Fitting a helical minibinder to a PTS EIIA domain

How can a small protein hold on to a surface that mixes positive charge with hydrocarbon? This site, on a bacterial PTS EIIA type-2 domain-containing protein, sets lysines and arginines among leucines, alanines and exposed loop backbone. A partner has to accommodate them all, and any polar group it buries gives up contact with water.

The target sequence: MKDLQDLLQPKAIFLDIAGKDKFDVIHQIITKMGDLGLVQDTVQFEEEVIQREREIPTGLQTGTALPHARSKVVSEIVMAFARLKEGVDFGASDSEPAKLIFLFGVPNDQINEYLKLAAKLCRLLKQKKFRRKLLDAKSANQIIKILSIP

The starting binder, 87 residues long and our first baseline: NEERKEEKLEEELEEFRERAEERAKEAEEDGMSPKIVKIILREDYELFRYEFKEDVDVDDPESIRKFLREELRLFKEDIKDILRLVQ

Co-folded model of the target and the binder:
Amino acid sequence: MKDLQDLLQPKAIFLDIAGKDKFDVIHQIITKMGDLGLVQDTVQFEEEVIQREREIPTGLQTGTALPHARSKVVSEIVMAFARLKEGVDFGASDSEPAKLIFLFGVPNDQINEYLKLAAKLCRLLKQKKFRRKLLDAKSANQIIKILSIP
Amino acid sequence: NEERKEEKLEEELEEFRERAEERAKEAEEDGMSPKIVKIILREDYELFRYEFKEDVDVDDPESIRKFLREELRLFKEDIKDILRLVQ
Repeated sequence: MKDLQDLLQPKAIFLDIAGKDKFDVIHQIITKMGDLGLVQDTVQFEEEVIQREREIPTGLQTGTALPHARSKVVSEIVMAFARLKEGVDFGASDSEPAKLIFLFGVPNDQINEYLKLAAKLCRLLKQKKFRRKLLDAKSANQIIKILSIP
Repeated sequence: NEERKEEKLEEELEEFRERAEERAKEAEEDGMSPKIVKIILREDYELFRYEFKEDVDVDDPESIRKFLREELRLFKEDIKDILRLVQ
């Protein structure tokens, strides 16, 4: 978990966002990532994430989603966390609308590192206590603390 | 005490390893990359240690059995999730 904490700055944690569908949510998150300087070319990155999402939806069971893309417009793995006010359909097999969104940008030469992070995150998100902590968190710093599980 | 809890953790982690590796071999036979399977196993071992210390009453055999059963179920779900995310 230490690696997830290292990827998130408090400014890349967006609480209580409202979006009308998953593409709107992706757009809002990527726009904010661009404003923070995490992504060099937000137009290209958004197109890549949307295309990847259309190929195989990234909704996981129990209200979570991991939209992402391999991209030349990032030089290191970048991640943003968003919590949605209302669940949005990300195509999860259990049909649960997603409220917890982890959006990744992955350089083409760091796929294995991304897979390690995604595996750990997917496992944690299966735990009800972990999800509850994220849903109840009051600040970006609390989110970072929750994600600091070793 | 802490020493007893650590000893029980290592026993249960080995049981988890054996049973998860059986399921990992099944996934590899069905075409999953051994490299991806190894990544999933490694991350699930790390989280097993953390969750055992947080959630398990080592003096209650049912607490232990229930934990192991749930962890094996979650490992199988991790395989499915990562297949969705590696593309």

All structures and outcomes here are computational predictions, and none comes from an assay. Each mutant is built on the baseline, the best design so far, and compared with it.

1. What happens with L47F in the binder's second helix, plus I82D and L85I in its third? Prediction: computed binding goes down. In the baseline, Leu47 lies against target Lys120, Arg123 and Leu124, Ile82 covers target Ala118 and Ala119, and Leu85 meets target Thr58 and Leu66. The mutant has no reliable placement. Burying aspartate against alanines may be costly, but the changes cannot be separated.

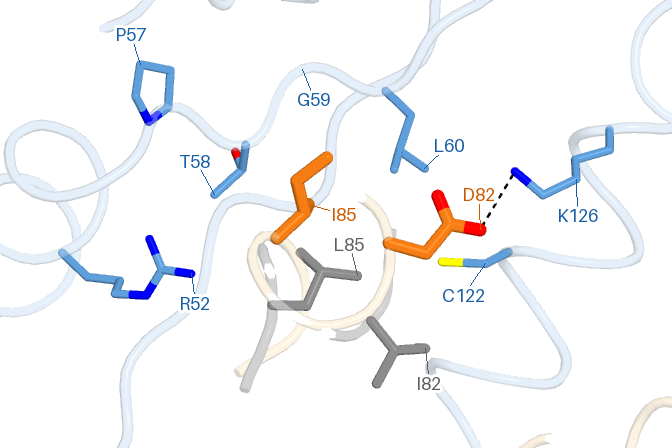
L85I and I82D near target Thr58, Leu60 and Cys122, with old side chains gray, new ones orange and target residues blue. Dashes in these pictures mark polar contacts in a single prediction; the text counts only contacts that most of the models share.

2. How about K35T in the second helix with E77W in the third? Prediction: this mutant scores far below the baseline. Lys35 only grazes target Asn112, while Glu77 rests against target Lys126. Losing an acid beside that lysine could matter, though the model finds no dependable arrangement to inspect.

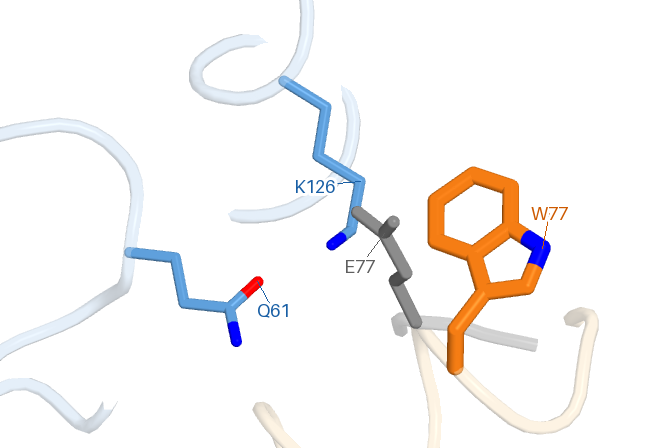
E77W beside target Gln61 and Lys126.

3. Suppose we combine E43D in the second helix with L74Y in the third? Prediction: the pair is expected to hurt badly. Glu43 lies along target Lys116, Ala119 and Lys120, and Leu74 along target Arg123 and Lys126. Aspartate favors helices less than glutamate does, and tyrosine brings a hydroxyl to accommodate. With the docking uncertain, either could be responsible.

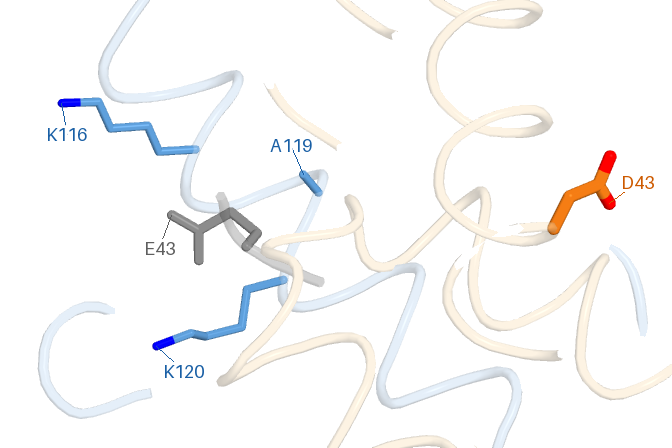
E43D, overlaid on the earlier design's pose, with target Lys116, Ala119 and Lys120.

4. What do L74W and V86S, both in the third helix, do? Prediction: computed binding goes up. Trp74 keeps leucine's partners, target Arg123 and Lys126, and its broad ring plausibly suits their long, cationic side chains. Ser86 stays against target Leu115 and adds a backbone hydrogen bond to target Arg70, although binder Asp78 loses its salt bridge to Arg123. Neither change is tested alone; both enter the baseline.

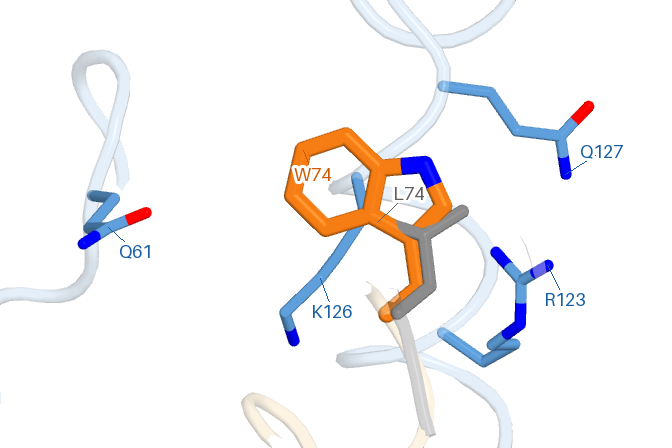
L74W among target Gln61, Arg123, Lys126 and Gln127.

5. What follows from R42W in the second helix, with D78E and R84L in the third? Prediction: computed binding drops sharply, leaving no trustworthy pose. Arg42 sits near the like charge of target Lys116, and Asp78 pairs with target Lys126. Arg84 hydrogen-bonds to the backbone of target Pro57 and Gly59, which a leucine side chain cannot do. That loss is one possible cause.

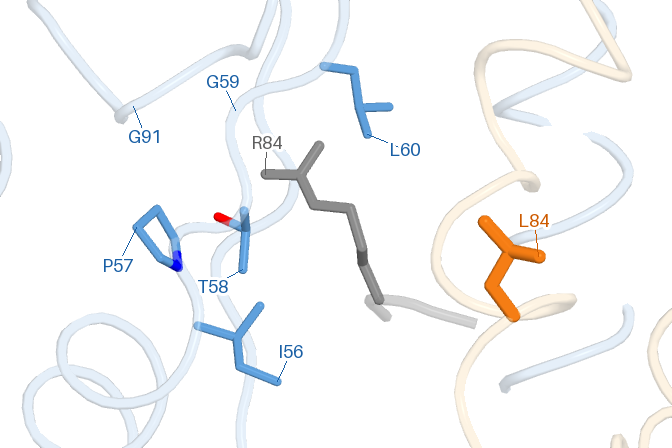
R84L, superimposed on the earlier pose, beside target Ile56, Pro57 and Gly59.

6. And R84M alone, near the end of the third helix? Prediction: it scores far below the baseline, without a convincing complex. Methionine offers much of arginine's length and flexibility, but no side-chain donors for the carbonyls of target Pro57 and Gly59. This single change suggests that the loop needs the polar, charged tip.

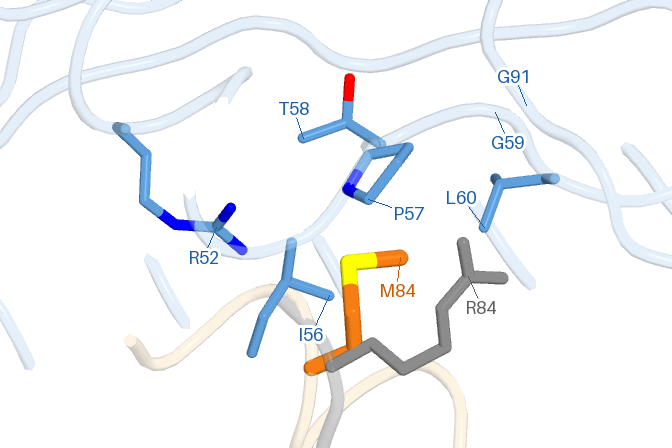
R84M with target Arg52 and the loop around Pro57 and Gly59.

7. Where do I39L and E51K in the second helix, with D78Y in the third, take us? Prediction: together they are expected to hurt. Leu39 keeps target Lys116 but loses target Leu115. Lys51 gives up glutamate's bonds to target Arg123 and Gln127. Tyr78 hydrogen-bonds to the backbone of target Ala119 but forfeits the salt bridge to target Lys126. Binder Glu43 now pairs with Arg123, apparently too little compensation on so positive a surface.

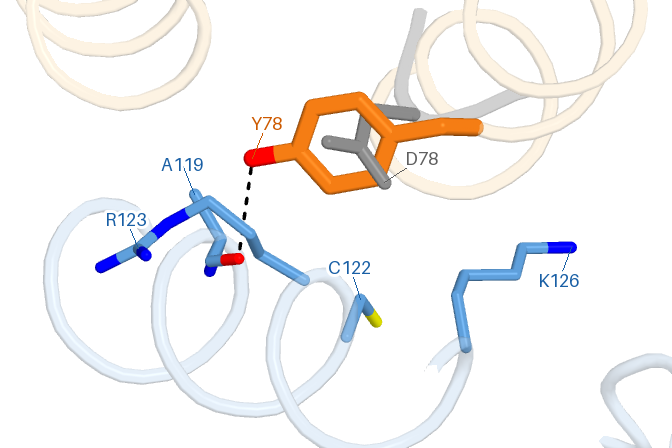
D78Y near target Ala119, Cys122, Arg123 and Lys126.

8. What about R42F in the second helix, with I82Y and L85V in the third? Prediction: computed binding goes down steeply. Arg42's possible repulsion from target Lys116 disappears, but tyrosine may crowd Ile82's place against target Ala118, Ala119 and Cys122, and valine may fall short of target Thr58 and Leu66. Without a settled pose, these remain guesses.

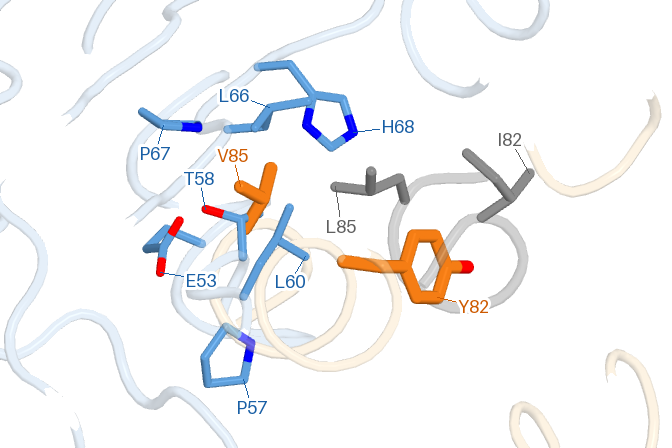
L85V and I82Y, placed on the earlier pose, near target Thr58, Leu60, Leu66 and His68.

9. How does I82N in the third helix fare by itself? Prediction: the mutant scores below the baseline. Asn82 gains a hydrogen bond to the backbone of target Ala119, but loses isoleucine's contact with target Ala118 and Cys122. This largely nonpolar patch seems to value hydrocarbon coverage above an added hydrogen bond.

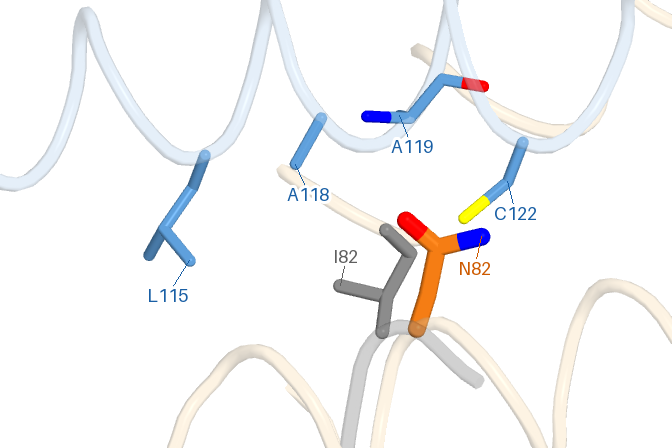
I82N facing target Leu115, Ala118, Ala119 and Cys122.

10. What if E43Q in the second helix accompanies L85Y in the third? Prediction: they are expected to hurt greatly. Glutamine removes a negative charge beside target Lys120. Tyrosine puts a larger ring where Leu85 fits against target Thr58 and Leu66. No firm binding geometry emerges, so we cannot apportion the loss.

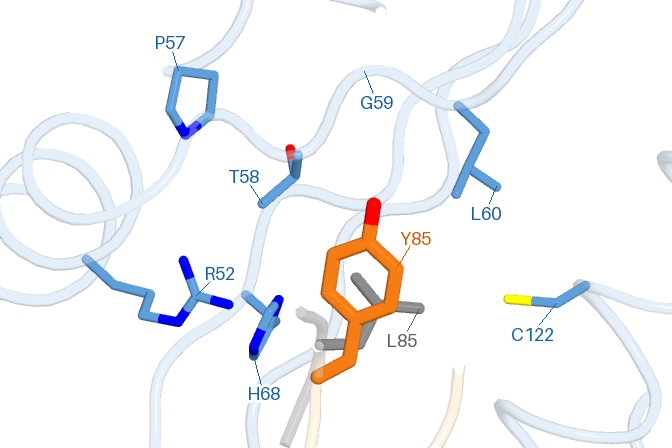
L85Y near target Thr58, Leu60, His68 and Cys122.

11. Now take W74Q and D81L, both in the third helix: what results? Prediction: computed binding goes down. Gln74 merely brushes target Lys126, whereas tryptophan covers both it and target Arg123. Leu81 keeps target Leu60 and adds target Cys122, but cannot form aspartate's salt bridge to Lys126. Both changes plausibly loosen the hold on that lysine.

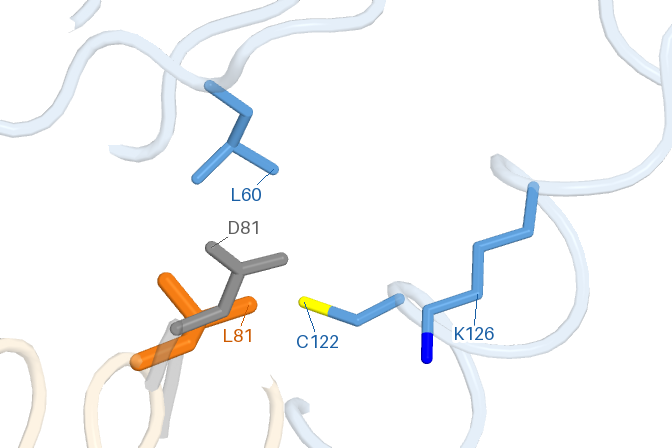
D81L with target Leu60, Cys122 and Lys126.

12. What comes of D30N, E43A and W74Y, one in each helix? Prediction: the mutant scores well below the baseline and is not placed with confidence. Asp30 has no lasting target contact. Alanine shortens the side chain facing target Ala119 and Lys120, and tyrosine offers target Arg123 and Lys126 a smaller ring. Tyr74 also appears in mutant 3, which makes it a suspect, though unproven.

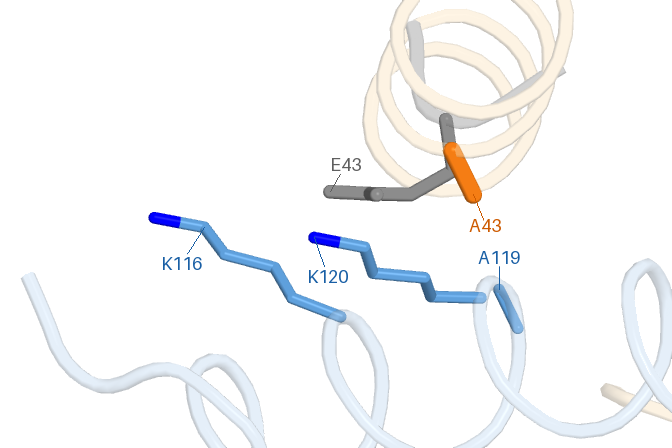
E43A beside target Lys116, Ala119 and Lys120.

13. And if E43A is paired with E51P, also in the second helix? Prediction: computed binding falls a long way. Glu51 forms a salt bridge with target Arg123 and a hydrogen bond with target Gln127. Proline can supply neither and tends to break helices, so it is the likelier cause, although no credible pose confirms this.

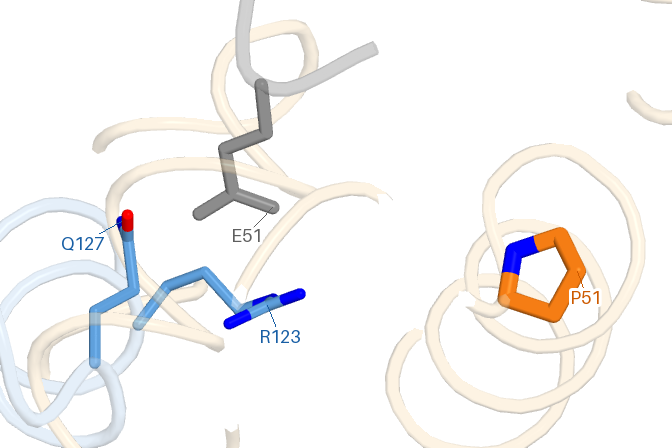
E51P, overlaid on the earlier pose, with target Arg123 and Gln127.

14. What does L47V alone do in the second helix? Prediction: it is expected to hurt. Val47 retains target Arg123 and picks up target Gln127, but loses Lys120 and Leu124. Binder Ile39 also slips off target Leu115. Being one carbon smaller, valine probably cannot fill the space that leucine occupies.

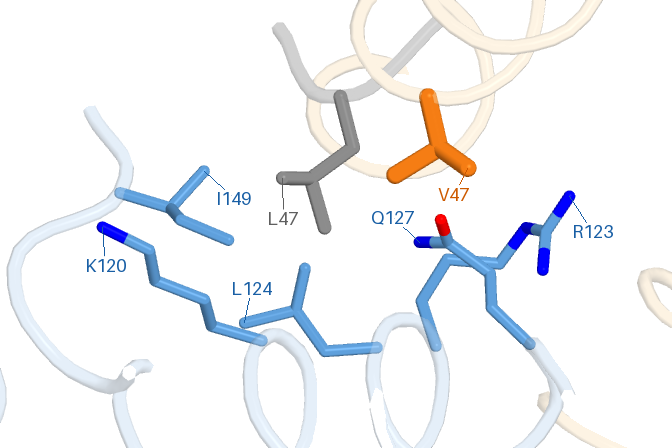
L47V near target Lys120, Arg123, Leu124 and Gln127.

15. How do I36L, E43A and L47I act together along the second helix? Prediction: computed binding goes up by a large margin. The partners stay the same: Leu36 meets target Leu115, Ala43 meets target Ala119 and Lys120, and Ile47 meets target Lys120, Arg123 and Leu124. The contacts therefore do not explain the gain. Better fit is conceivable, as is alanine's preference for helices, but no change earns sole credit. Ala43 is evidently acceptable here, despite mutants 12 and 13. All three join the baseline.

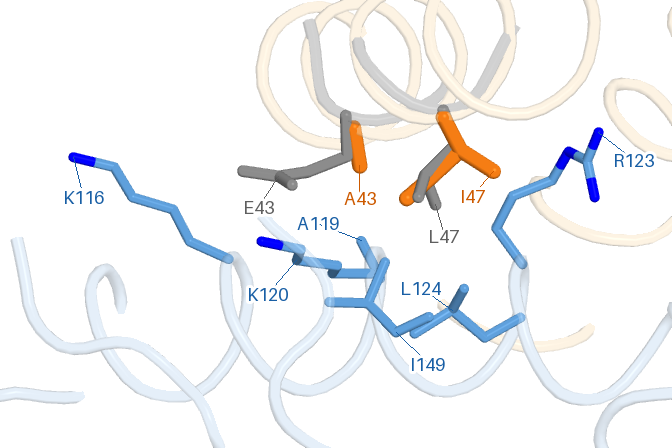
L47I and E43A facing target Ala119, Lys120, Arg123 and Leu124.

16. What of V58I in a binder loop, with E71S and W74Y in the third helix? Prediction: this combination is expected to hurt severely, and its docking is unresolved. Val58 makes no steady contact with the target. Serine cannot preserve Glu71's salt bridge to target Arg123, and tyrosine replaces the ring covering target Arg123, Lys126 and Gln127. Tyr74 again accompanies a loss, but never appears alone.

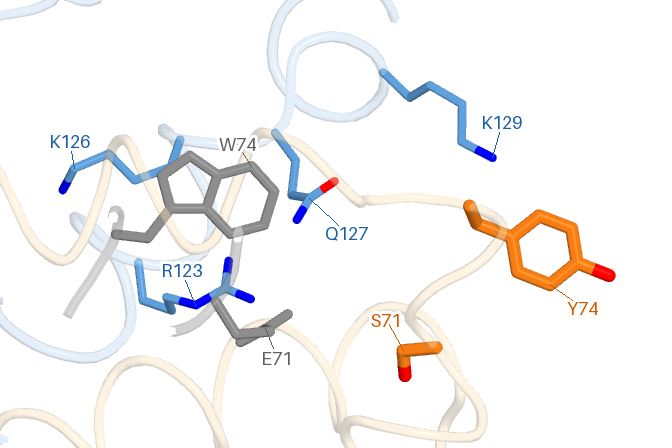
W74Y and E71S, set on the earlier pose, with target Arg123, Lys126, Gln127 and Lys129.

17. What does the single change D44H in the second helix bring? Prediction: the mutant scores above the baseline. Like aspartate, His44 rests against target Arg123. Binder Glu71 now packs against that arginine too, and Asp78 reaches target Cys122, while Glu51 loses its salt bridge to Arg123. With Glu71 supplying a countercharge, a ring may suit this spot better than another acid. His44 is carried forward.

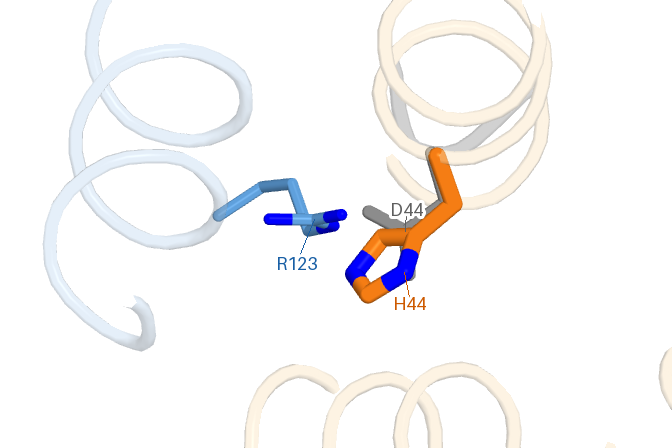
D44H against target Arg123.

18. What happens with N1S at the binder's start, R23L in the first helix and D81P in the third? Prediction: computed binding goes down heavily, with no reliable complex. Neither Asn1 nor Arg23 touches the target consistently. Asp81 contacts target Leu60 and pairs with target Lys126, so proline probably costs both a salt bridge and regular helical shape.

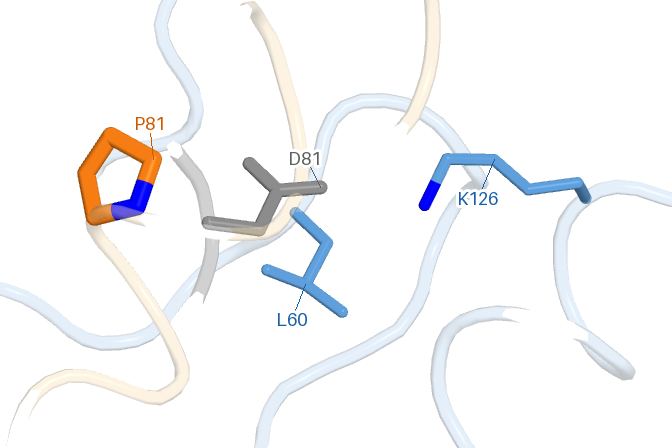
D81P, superimposed on the earlier pose, beside target Leu60 and Lys126.

19. How do the third-helix neighbors R84K and L85Y fare? Prediction: they score far below the baseline. Lys84 still hydrogen-bonds to the backbone of target Pro57 and Gly59, adding Gly91. Tyr85 keeps target Leu66 but trades Thr58 and His68 for Tyr114, Ala118, Ala119 and Cys122. Meanwhile, binder Glu77 loses target Lys126, and Asp78 loses Cys122. Tyrosine may displace the helix, consistent with mutant 10, but lysine's share is unknown.

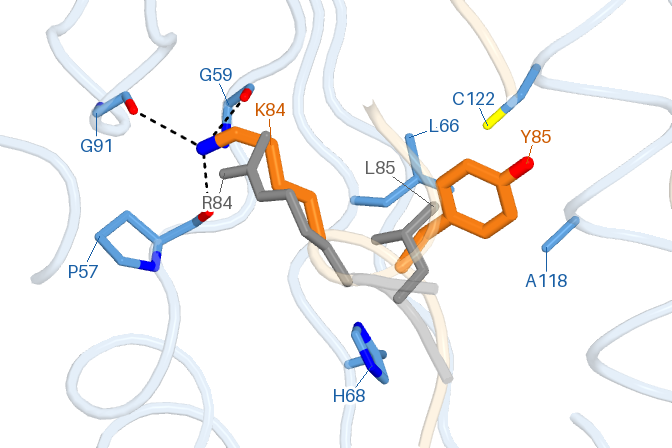
R84K and L85Y among target Pro57, Gly59, Leu66, His68 and Cys122.

The best design overall is mutant 17, carrying I36L, E43A, D44H, L47I, L74W and S86 from V86S. Its modelled interface is confident, and its predicted binding is far above the starting binder's.

Its sequence: NEERKEEKLEEELEEFRERAEERAKEAEEDGMSPKLVKIILRAHYEIFRYEFKEDVDVDDPESIRKFLREELRWFKEDIKDILRLSQ

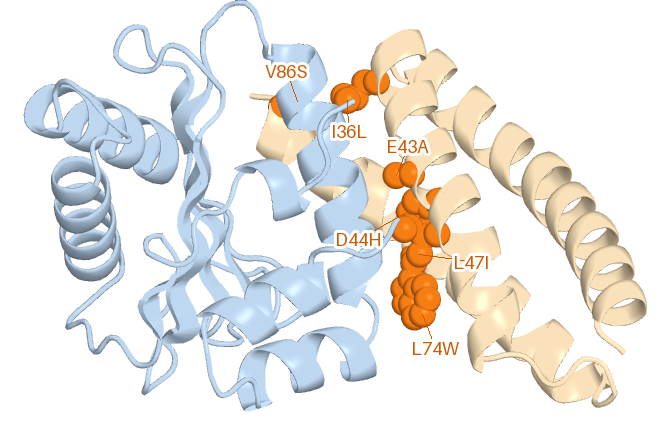
The whole final complex, with the target pale blue, the binder pale orange and side chains that differ from the start as orange spheres.

So what does this target want? The predictions favor nonpolar side chains along its helical face: binder Leu36 and Ile39 at target Leu115, a small Ala43 at Ala119, Ile47 reaching Leu124, and Ile82 over Ala118 and Cys122. Binder Tyr50 covers target Ile149 and Pro150, though it is never varied.

Around target Arg123 and Lys126, they favor rings alongside acids: binder His44 and Trp74 for packing, Glu71 for the arginine, and Asp78 and Asp81 for the lysine, with Glu51 hydrogen-bonding to target Gln127. At the binder's end, they favor Arg84 donating hydrogen bonds to the target loop, Leu85 against target Thr58 and Leu66, and Ser86 beside target Arg70.

The clearest things to avoid, judging from single changes, are a nonpolar residue at binder position 84, a polar one at 82 and an undersized one at 47. Combined changes also argue, less directly, against tyrosine at 74 or 85, proline within the contacting helices, and removing the acids that pair with the target's positive charges.